Reshaping a nanobody against a phage tail assembly protein

A cysteine flanked by arginines on a helix is the landmark of this site on a phage tail assembly protein. Around it lie a neighbouring helix, a loop rich in nonpolar residues and a turn bearing both acidic and basic side chains. The binder is a nanobody, whose variable loops are called CDR1, CDR2 and CDR3.

Target sequence: MNAVIDPKEFDAAQAAAAKAAAAADPYTYTHKLQKPLDYEGKHYESLTFNWGKLTGNDSIAIEAELTALNQPVIIPSMSAGYLIRMACRACTEPIGVDVIGAMSIRDYNTIRTKARNFLLRSDL

Starting nanobody: QVQLVESGGGLVQAGGSLRLSCAASGIDPSYARMAWYRQDPGKQRALVARITSDGITEYDDSVKGRFTISRDNAKNTVHLQMNSLKPEDTAVYYCNAFDRMIGLDYWGQGTQVTVSS

Folding the sequences together gives this model.
Amino acid sequence: MNAVIDPKEFDAAQAAAAKAAAAADPYTYTHKLQKPLDYEGKHYESLTFNWGKLTGNDSIAIEAELTALNQPVIIPSMSAGYLIRMACRACTEPIGVDVIGAMSIRDYNTIRTKARNFLLRSDL
Amino acid sequence: QVQLVESGGGLVQAGGSLRLSCAASGIDPSYARMAWYRQDPGKQRALVARITSDGITEYDDSVKGRFTISRDNAKNTVHLQMNSLKPEDTAVYYCNAFDRMIGLDYWGQGTQVTVSS
């Protein structure tokens, strides 16, 4: 006996997949801190990064900043200094390397990885 | 390049007031934490007051209620209003800017405040 696929089950699966895809915005990432941070009188529980607002001018500025620190960038996607500054510029709040550096190492590495993944995505 | 230029120091009698000003250039005010430090002879600089780019302030306990830090991001300036001055407030006062994007502190040349009894 051959199994017959229920058309309603197939349509519902397609609708769920489309809804999931629409919810996945590749230009925005909201990070919930695994360890909330109190820094300079501010409490941080989540941060939102809008990668889509970044332009080539941001990349040029980051490389100039790191050159001034004698830490010139060879490969942006492999430079922690580049990636954390990229994240700071994408953040909806005006955070800097001091806030990123005060996070737990797991929160730090997750944010850095998300910045790297955005930089390397060829489908965008 | 970053430059910080202080003004407003001087000699004042106890109970009087002074307003210190610091003009910053070469730093983006959105990423600058600004502060005033004091230095007594032979000692390390000590924080007096600080203000974040979005206006969060912190003060040393000895100056709370007497000193007010403020900033004008459009002019890239920071001020310290010093009221009810005491002889123990006598020190050299330094403007400080921390560039949160670069991760470096910058300092002015200092301005002398002298409070006579």

All structures and binding effects here come from computation rather than measurement. Residues are numbered sequentially along each chain, not by an antibody convention.

In the starting model, the binder's CDR3 lies across target residues Glu65, Leu69, Arg85, Cys88, Arg89, Val97 and Asp98. CDR1 and CDR2 reach the target's Pro94 and the turn from Glu40 to Lys42. Each candidate is made from the running best, initially this design, and compared with it.

The first candidate carries Ile102Leu in CDR3. The isoleucine rests against the target's Glu65, and its backbone forms a hydrogen bond with Arg85. When Ile102Leu is applied, contact with the target is predicted to strengthen, and this becomes the running best. Leucine keeps the Glu65 contact and adds Leu69, although the hydrogen bond is no longer seen. Leucine branches farther from the backbone than isoleucine, which probably helps it reach that nonpolar neighbour.

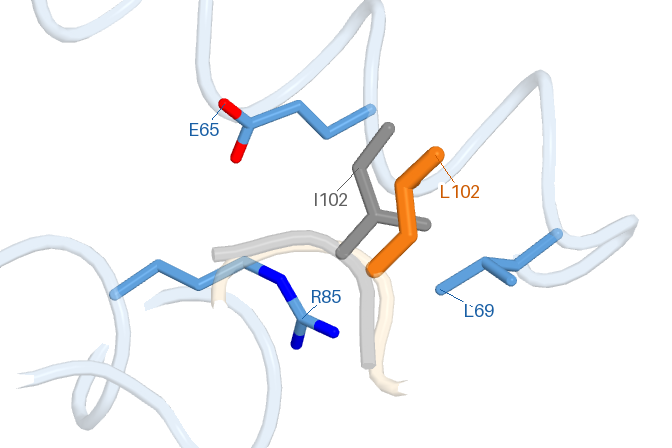
Ile102Leu beside target Glu65, Leu69 and Arg85, with the old side chain gray, the new one orange and target residues blue. In every panel, a dashed line is a polar contact in that particular model; the text follows the consensus of the predictions, so the two can differ.

Next, Leu102Ile is paired with Leu104Ile. The binder's Leu102 touches target Glu65 and Leu69, and its Leu104 also meets Leu69. Put simply, the pair is expected to make this binder stick less tightly, so it is dropped. No reliable pose emerges. Undoing the earlier gain may be enough to explain the loss, leaving the effect of Leu104Ile unknown.

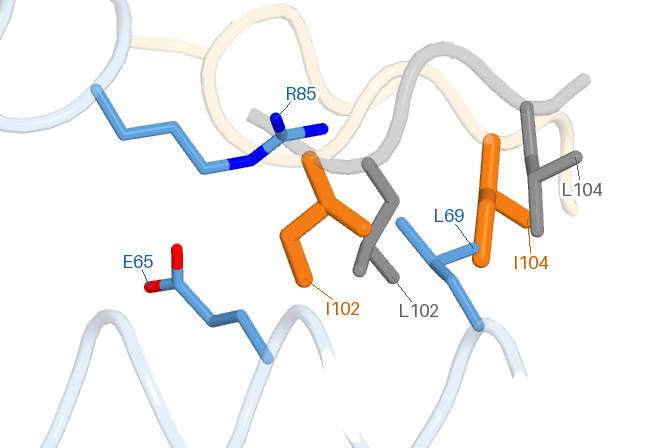
Leu102Ile and Leu104Ile with target Glu65, Leu69 and Arg85.

In CDR2, Thr52Met comes with Asp54Phe. The threonine lies against the target's Glu40, and the aspartate forms a salt bridge, a pairing of opposite charges, with Lys42. All told, this variant is predicted to bind more weakly and is set aside. Its placement is too uncertain to read contacts from. Phenylalanine cannot form a salt bridge, but either mutation could be responsible.

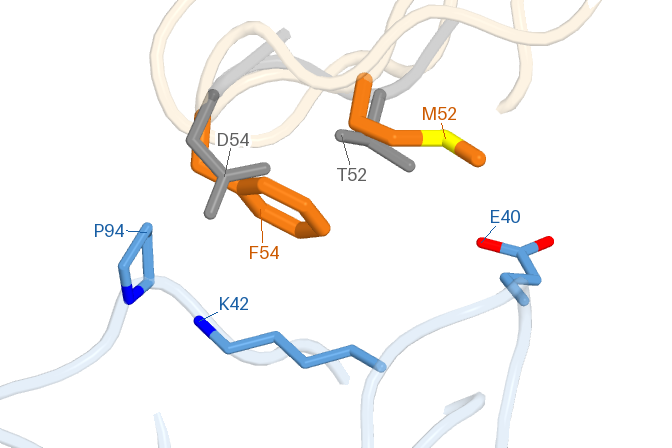
Thr52Met and Asp54Phe with target Glu40, Lys42 and Pro94.

Ser30Arg changes a CDR1 serine that only grazes the target's Pro94. Introduced into this binder, it is a predicted improvement and joins the running best. The arginine donates a hydrogen bond to the backbone of target Cys91. Its longer reach seems to outweigh the cost of approaching the target's Lys53, which is also positive.

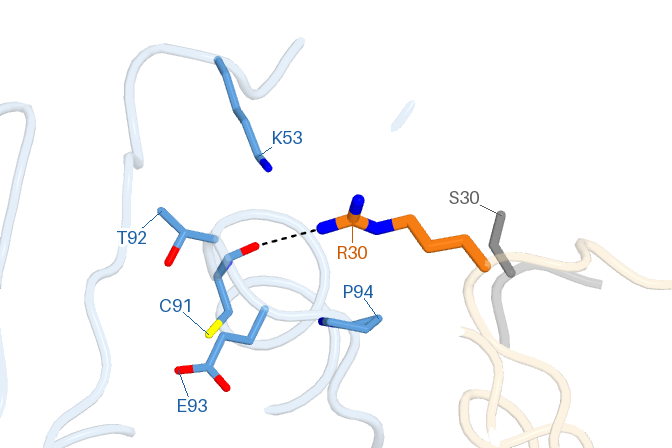
Ser30Arg with target Lys53, Cys91 and Pro94.

Asp54Ala shortens the binder residue that pairs with target Lys42 and now also leans on Pro94. When it is applied, modelled binding weakens sharply, and the aspartate stays. Alanine makes no lasting contact. Elsewhere, binder Arg50 and Arg100 lose their contacts with Glu40, while Tyr31 finds Ile95 and Arg33 pairs with Asp98. Removing both charge and reach probably loosens this edge of the interface.

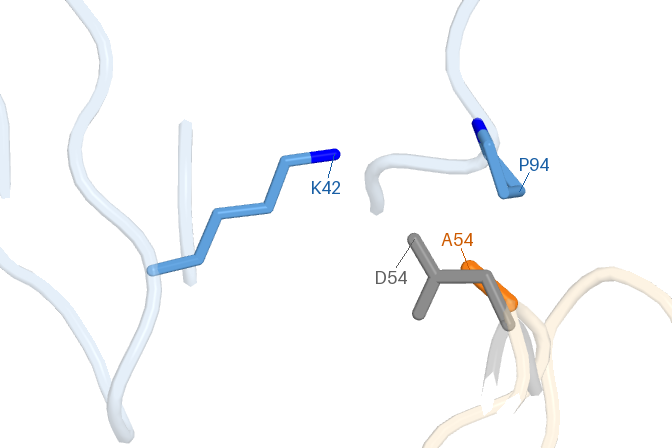
Asp54Ala with target Lys42 and Pro94.

Tyr31Phe removes the hydroxyl from a CDR1 ring that brushes target Cys88, Arg89 and Ile95. Put simply, the binder is expected to stick about as well as before, and the mutation is not kept. Phenylalanine settles against Arg89, while the binder's Arg50 leaves Glu40. The hydroxyl appears to contribute little here.

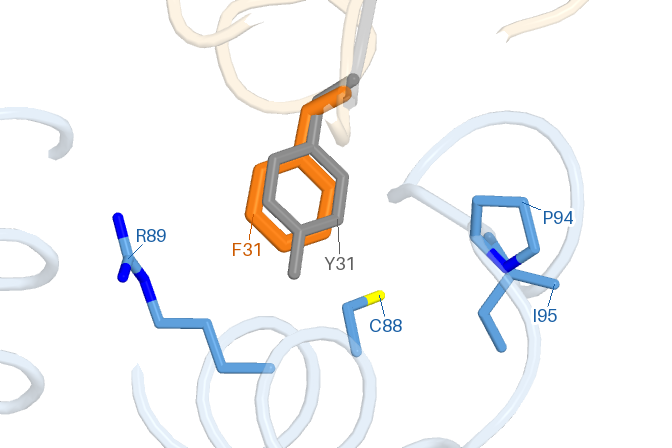
Tyr31Phe with target Cys88, Arg89 and Ile95.

Met101Arg alters the CDR3 residue that nestles against target Arg85, Cys88 and Arg89, with a backbone hydrogen bond to Arg85. All told, the variant is predicted to bind far more weakly and is discarded. The hydrogen bond survives, but the snug side-chain contacts vanish and the new positive charge sits near Arg89. Among other shifts, binder Leu102 loses Leu69 and Asp54 loses Pro94. The likely lesson is that this spot, formed by a cysteine and arginine stems, suits a flexible, uncharged side chain.

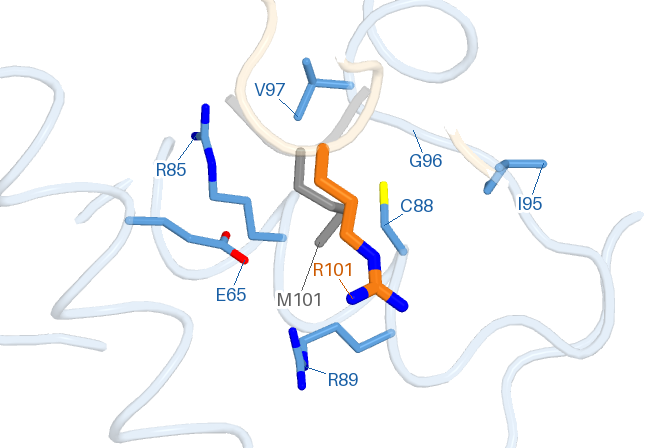
Met101Arg with target Arg85, Cys88 and Arg89.

Another candidate combines Met101Glu with Leu102Phe, replacing the methionine at the target's Arg85, Cys88 and Arg89 and the leucine at Glu65 and Leu69. Introduced together, they are a large predicted setback, and neither is kept. The model finds no dependable arrangement. An acid might seem a good match for the arginines, but it may sacrifice nonpolar contact, and the ring may crowd its neighbours. The two effects cannot be separated.

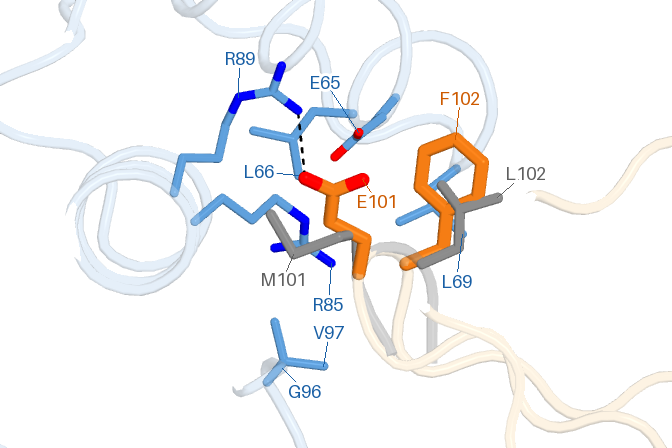
Met101Glu and Leu102Phe with target Glu65, Leu69, Arg85 and Arg89.

Asp54Phe now appears alone, replacing the binder's contact with target Lys42 and Pro94. When it is applied, binding is expected to weaken greatly, so the running best stands. There is no trustworthy pose to inspect. This mutation is evidently damaging in the model without Thr52Met, plausibly because the ring offers nothing to make up for the salt bridge.

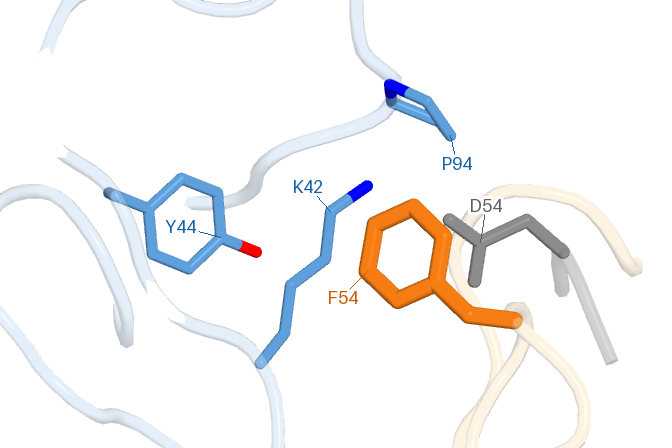
Asp54Phe with target Lys42, Tyr44 and Pro94.

Ala32Ser in CDR1 is joined by Gly103Met in CDR3. The alanine has no persistent target contact, and the glycine just skims target Val97. Put simply, the pair is predicted to make the binder stick more tightly, and both are carried forward. Serine stays out of contact, whereas methionine lies against Val97 and Asp98. Binder Tyr31 also gains Ile95, while Arg50 loses Glu40. Covering a nonpolar surface that glycine left open is an appealing explanation, though the serine could help indirectly.

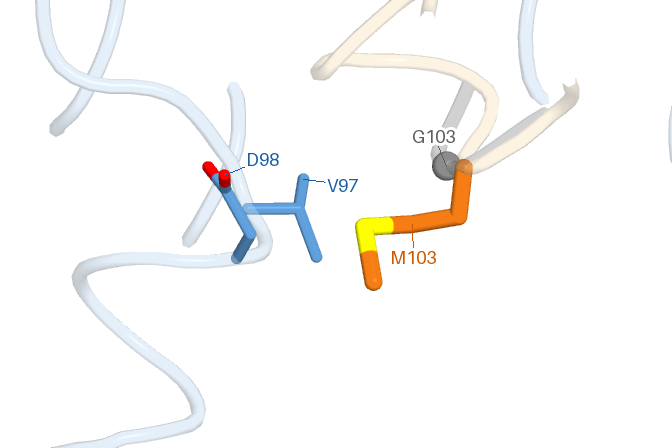
Gly103Met with target Val97 and Asp98.

Arg100Ile changes a well-connected CDR3 residue. The arginine forms salt bridges with target Glu40 and Asp98, lies along Gly96 and Asp98, and shares a backbone-to-backbone hydrogen bond with Val97. All told, the variant binds far more weakly in the prediction and is rejected. Isoleucine keeps the backbone bond and touches Ile95 and Gly96, but cannot pair with either acid. Binder Arg33 picks up Asp98, yet Tyr31, Ile56 and Phe98 each lose a contact. Nonpolar contact seems a poor substitute for a charge between two acids.

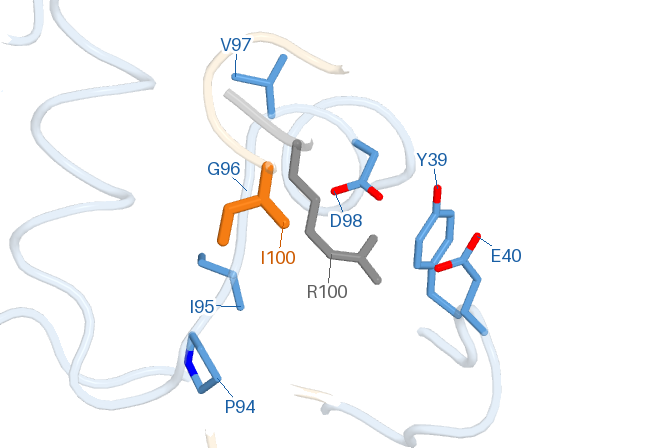
Arg100Ile with target Glu40, Ile95, Gly96, Val97 and Asp98.

Arg30Ser and Met103Gly restore two starting residues, replacing the arginine bonded to target Cys91 and the methionine on Val97 and Asp98. Introduced into this binder, they are a major computed setback and are not adopted. Serine only grazes Pro94, and glycine only skims Val97. Binder Asp54 loses Pro94, although Tyr31 gains it and Leu104 regains Leu69. This suggests that the long side chains matter, without showing how much each contributes.

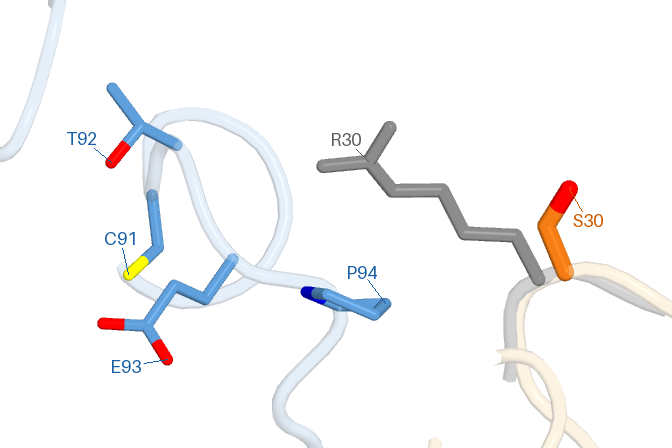
Arg30Ser with target Cys91, Glu93 and Pro94.

Arg30Val is then paired with Asp54Trp. The arginine bonds to the target's Cys91 backbone, and the aspartate contacts Lys42 and Pro94. When both are applied, predicted binding persists about unchanged, and the running best remains. Valine sits against Pro94 and tryptophan against Lys42, while binder Arg100 loses Gly96. New nonpolar contacts may offset the lost polar ones. The salt bridge is thus dispensable in this combination, though the contacts do not settle why tryptophan is tolerated here when phenylalanine was not.

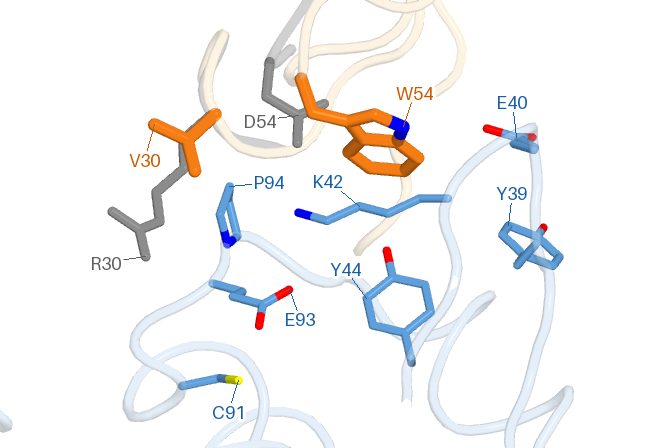
Arg30Val and Asp54Trp with target Lys42, Cys91 and Pro94.

Met101Glu returns alongside Met103Gly. The binder's Met101 touches target Glu65, Arg85 and Cys88, with its backbone bonded to Arg85, and Met103 covers Val97 and Asp98. Put simply, the pair is expected to make the binder stick much less tightly, and both methionines stay. No convincing pose is found. Losing two nonpolar side chains from CDR3 is a plausible cause, but the glutamate's own effect is again not isolated.

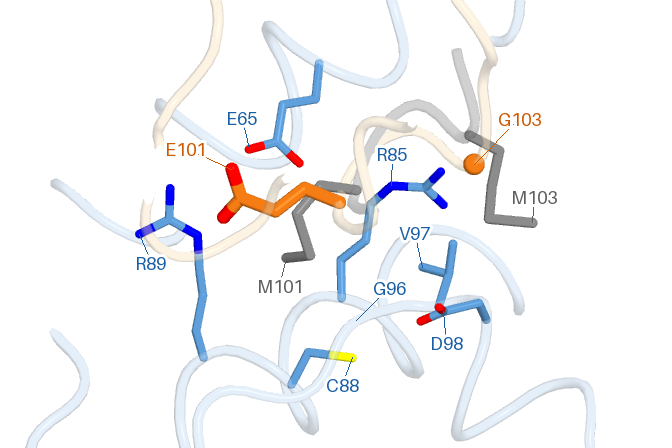
Met101Glu and Met103Gly with target Glu65, Arg85, Cys88, Val97 and Asp98.

Tyr31Phe reappears with Glu58Lys in CDR2. The tyrosine now rests on target Ile95, and the glutamate has no regular target contact. All told, this variant is predicted to bind more strongly and becomes the running best. Phenylalanine contacts Cys88, Arg89 and Ile95, while the lysine makes no stable contact. Since Tyr31Phe alone was neutral earlier, the gain could reflect a better fit in the altered binder, a longer-range effect of the charge reversal, or both.

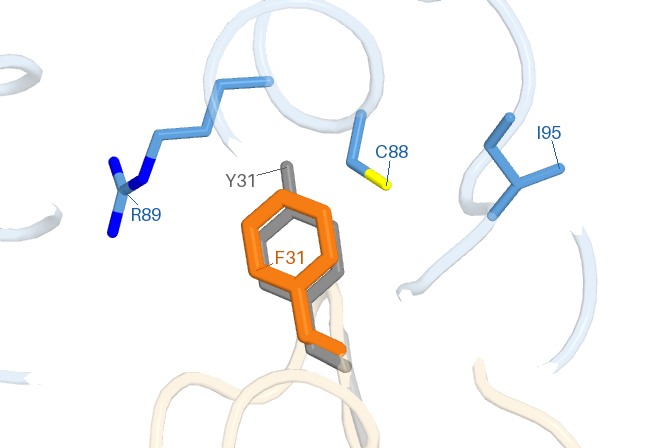
Tyr31Phe with target Cys88, Arg89 and Ile95.

Arg100Gly removes the binder side chain that bridges target Glu40 and Asp98, at the position that also contacts Gly96 and bonds to the Val97 backbone. Introduced into this binder, it is a severe predicted setback, so arginine is retained. Glycine holds no lasting contact, the nanobody shifts on the target, and binder Phe31 loses Cys88 while Asp54 loses Pro94. Together with the isoleucine result, this suggests that Arg100 anchors the interface.

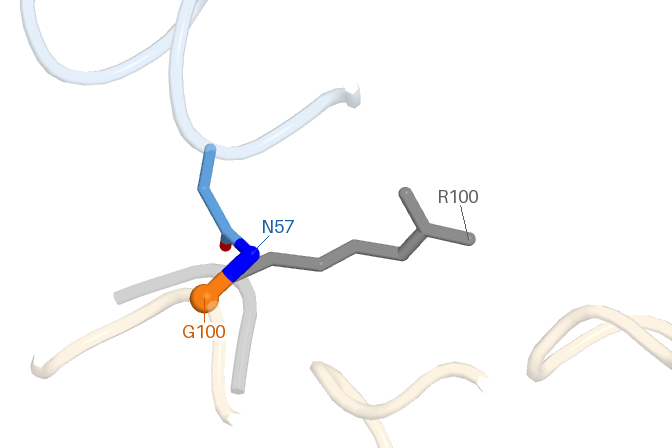
Arg100Gly with target Asn57, the old binder overlaid on the new pose.

The best design overall is the one formed by adding Tyr31Phe and Glu58Lys, and it also carries Ser30Arg, Ala32Ser, Ile102Leu and Gly103Met. It is predicted to bind far better than the start, with a confidently modelled interface.

Final nanobody: QVQLVESGGGLVQAGGSLRLSCAASGIDPRFSRMAWYRQDPGKQRALVARITSDGITKYDDSVKGRFTISRDNAKNTVHLQMNSLKPEDTAVYYCNAFDRMLMLDYWGQGTQVTVSS

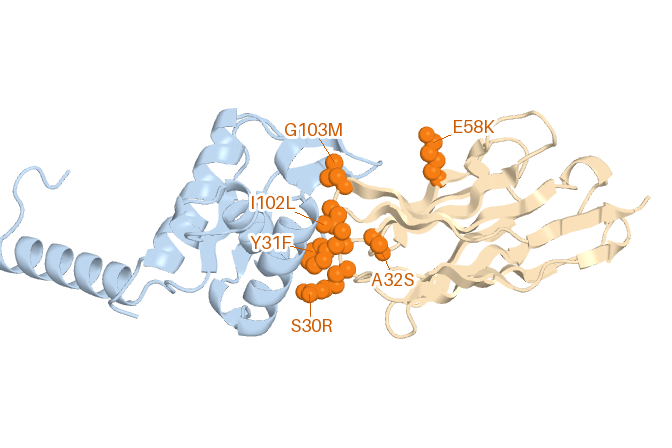
The whole final complex, with the target pale blue, the binder pale orange and side chains that differ from the start as orange spheres.

Against this target, the predictions favor a CDR3 that combines a charged anchor with nonpolar neighbours. Binder position 100 wants arginine, reaching target Glu40 and Asp98. Position 101 suits methionine against Arg85, Cys88 and Arg89, and position 102 prefers leucine to isoleucine beside Glu65 and Leu69. Methionine at 103 covers Val97 and Asp98, though it was never tested alone.

Around that core, the predictions favor an aromatic ring at binder position 31 and aspartate at 54, facing target Lys42, while binder Arg33 pairs with Glu40. Arginine beats serine at 30, although in the final model it lies near the like-charged Arg89 and no longer bonds to Cys91. Valine at 30 with tryptophan at 54 is a comparable alternative. The changes to avoid are trading Arg100 for an uncharged residue, putting a charge at 101, and placing alanine or phenylalanine at 54.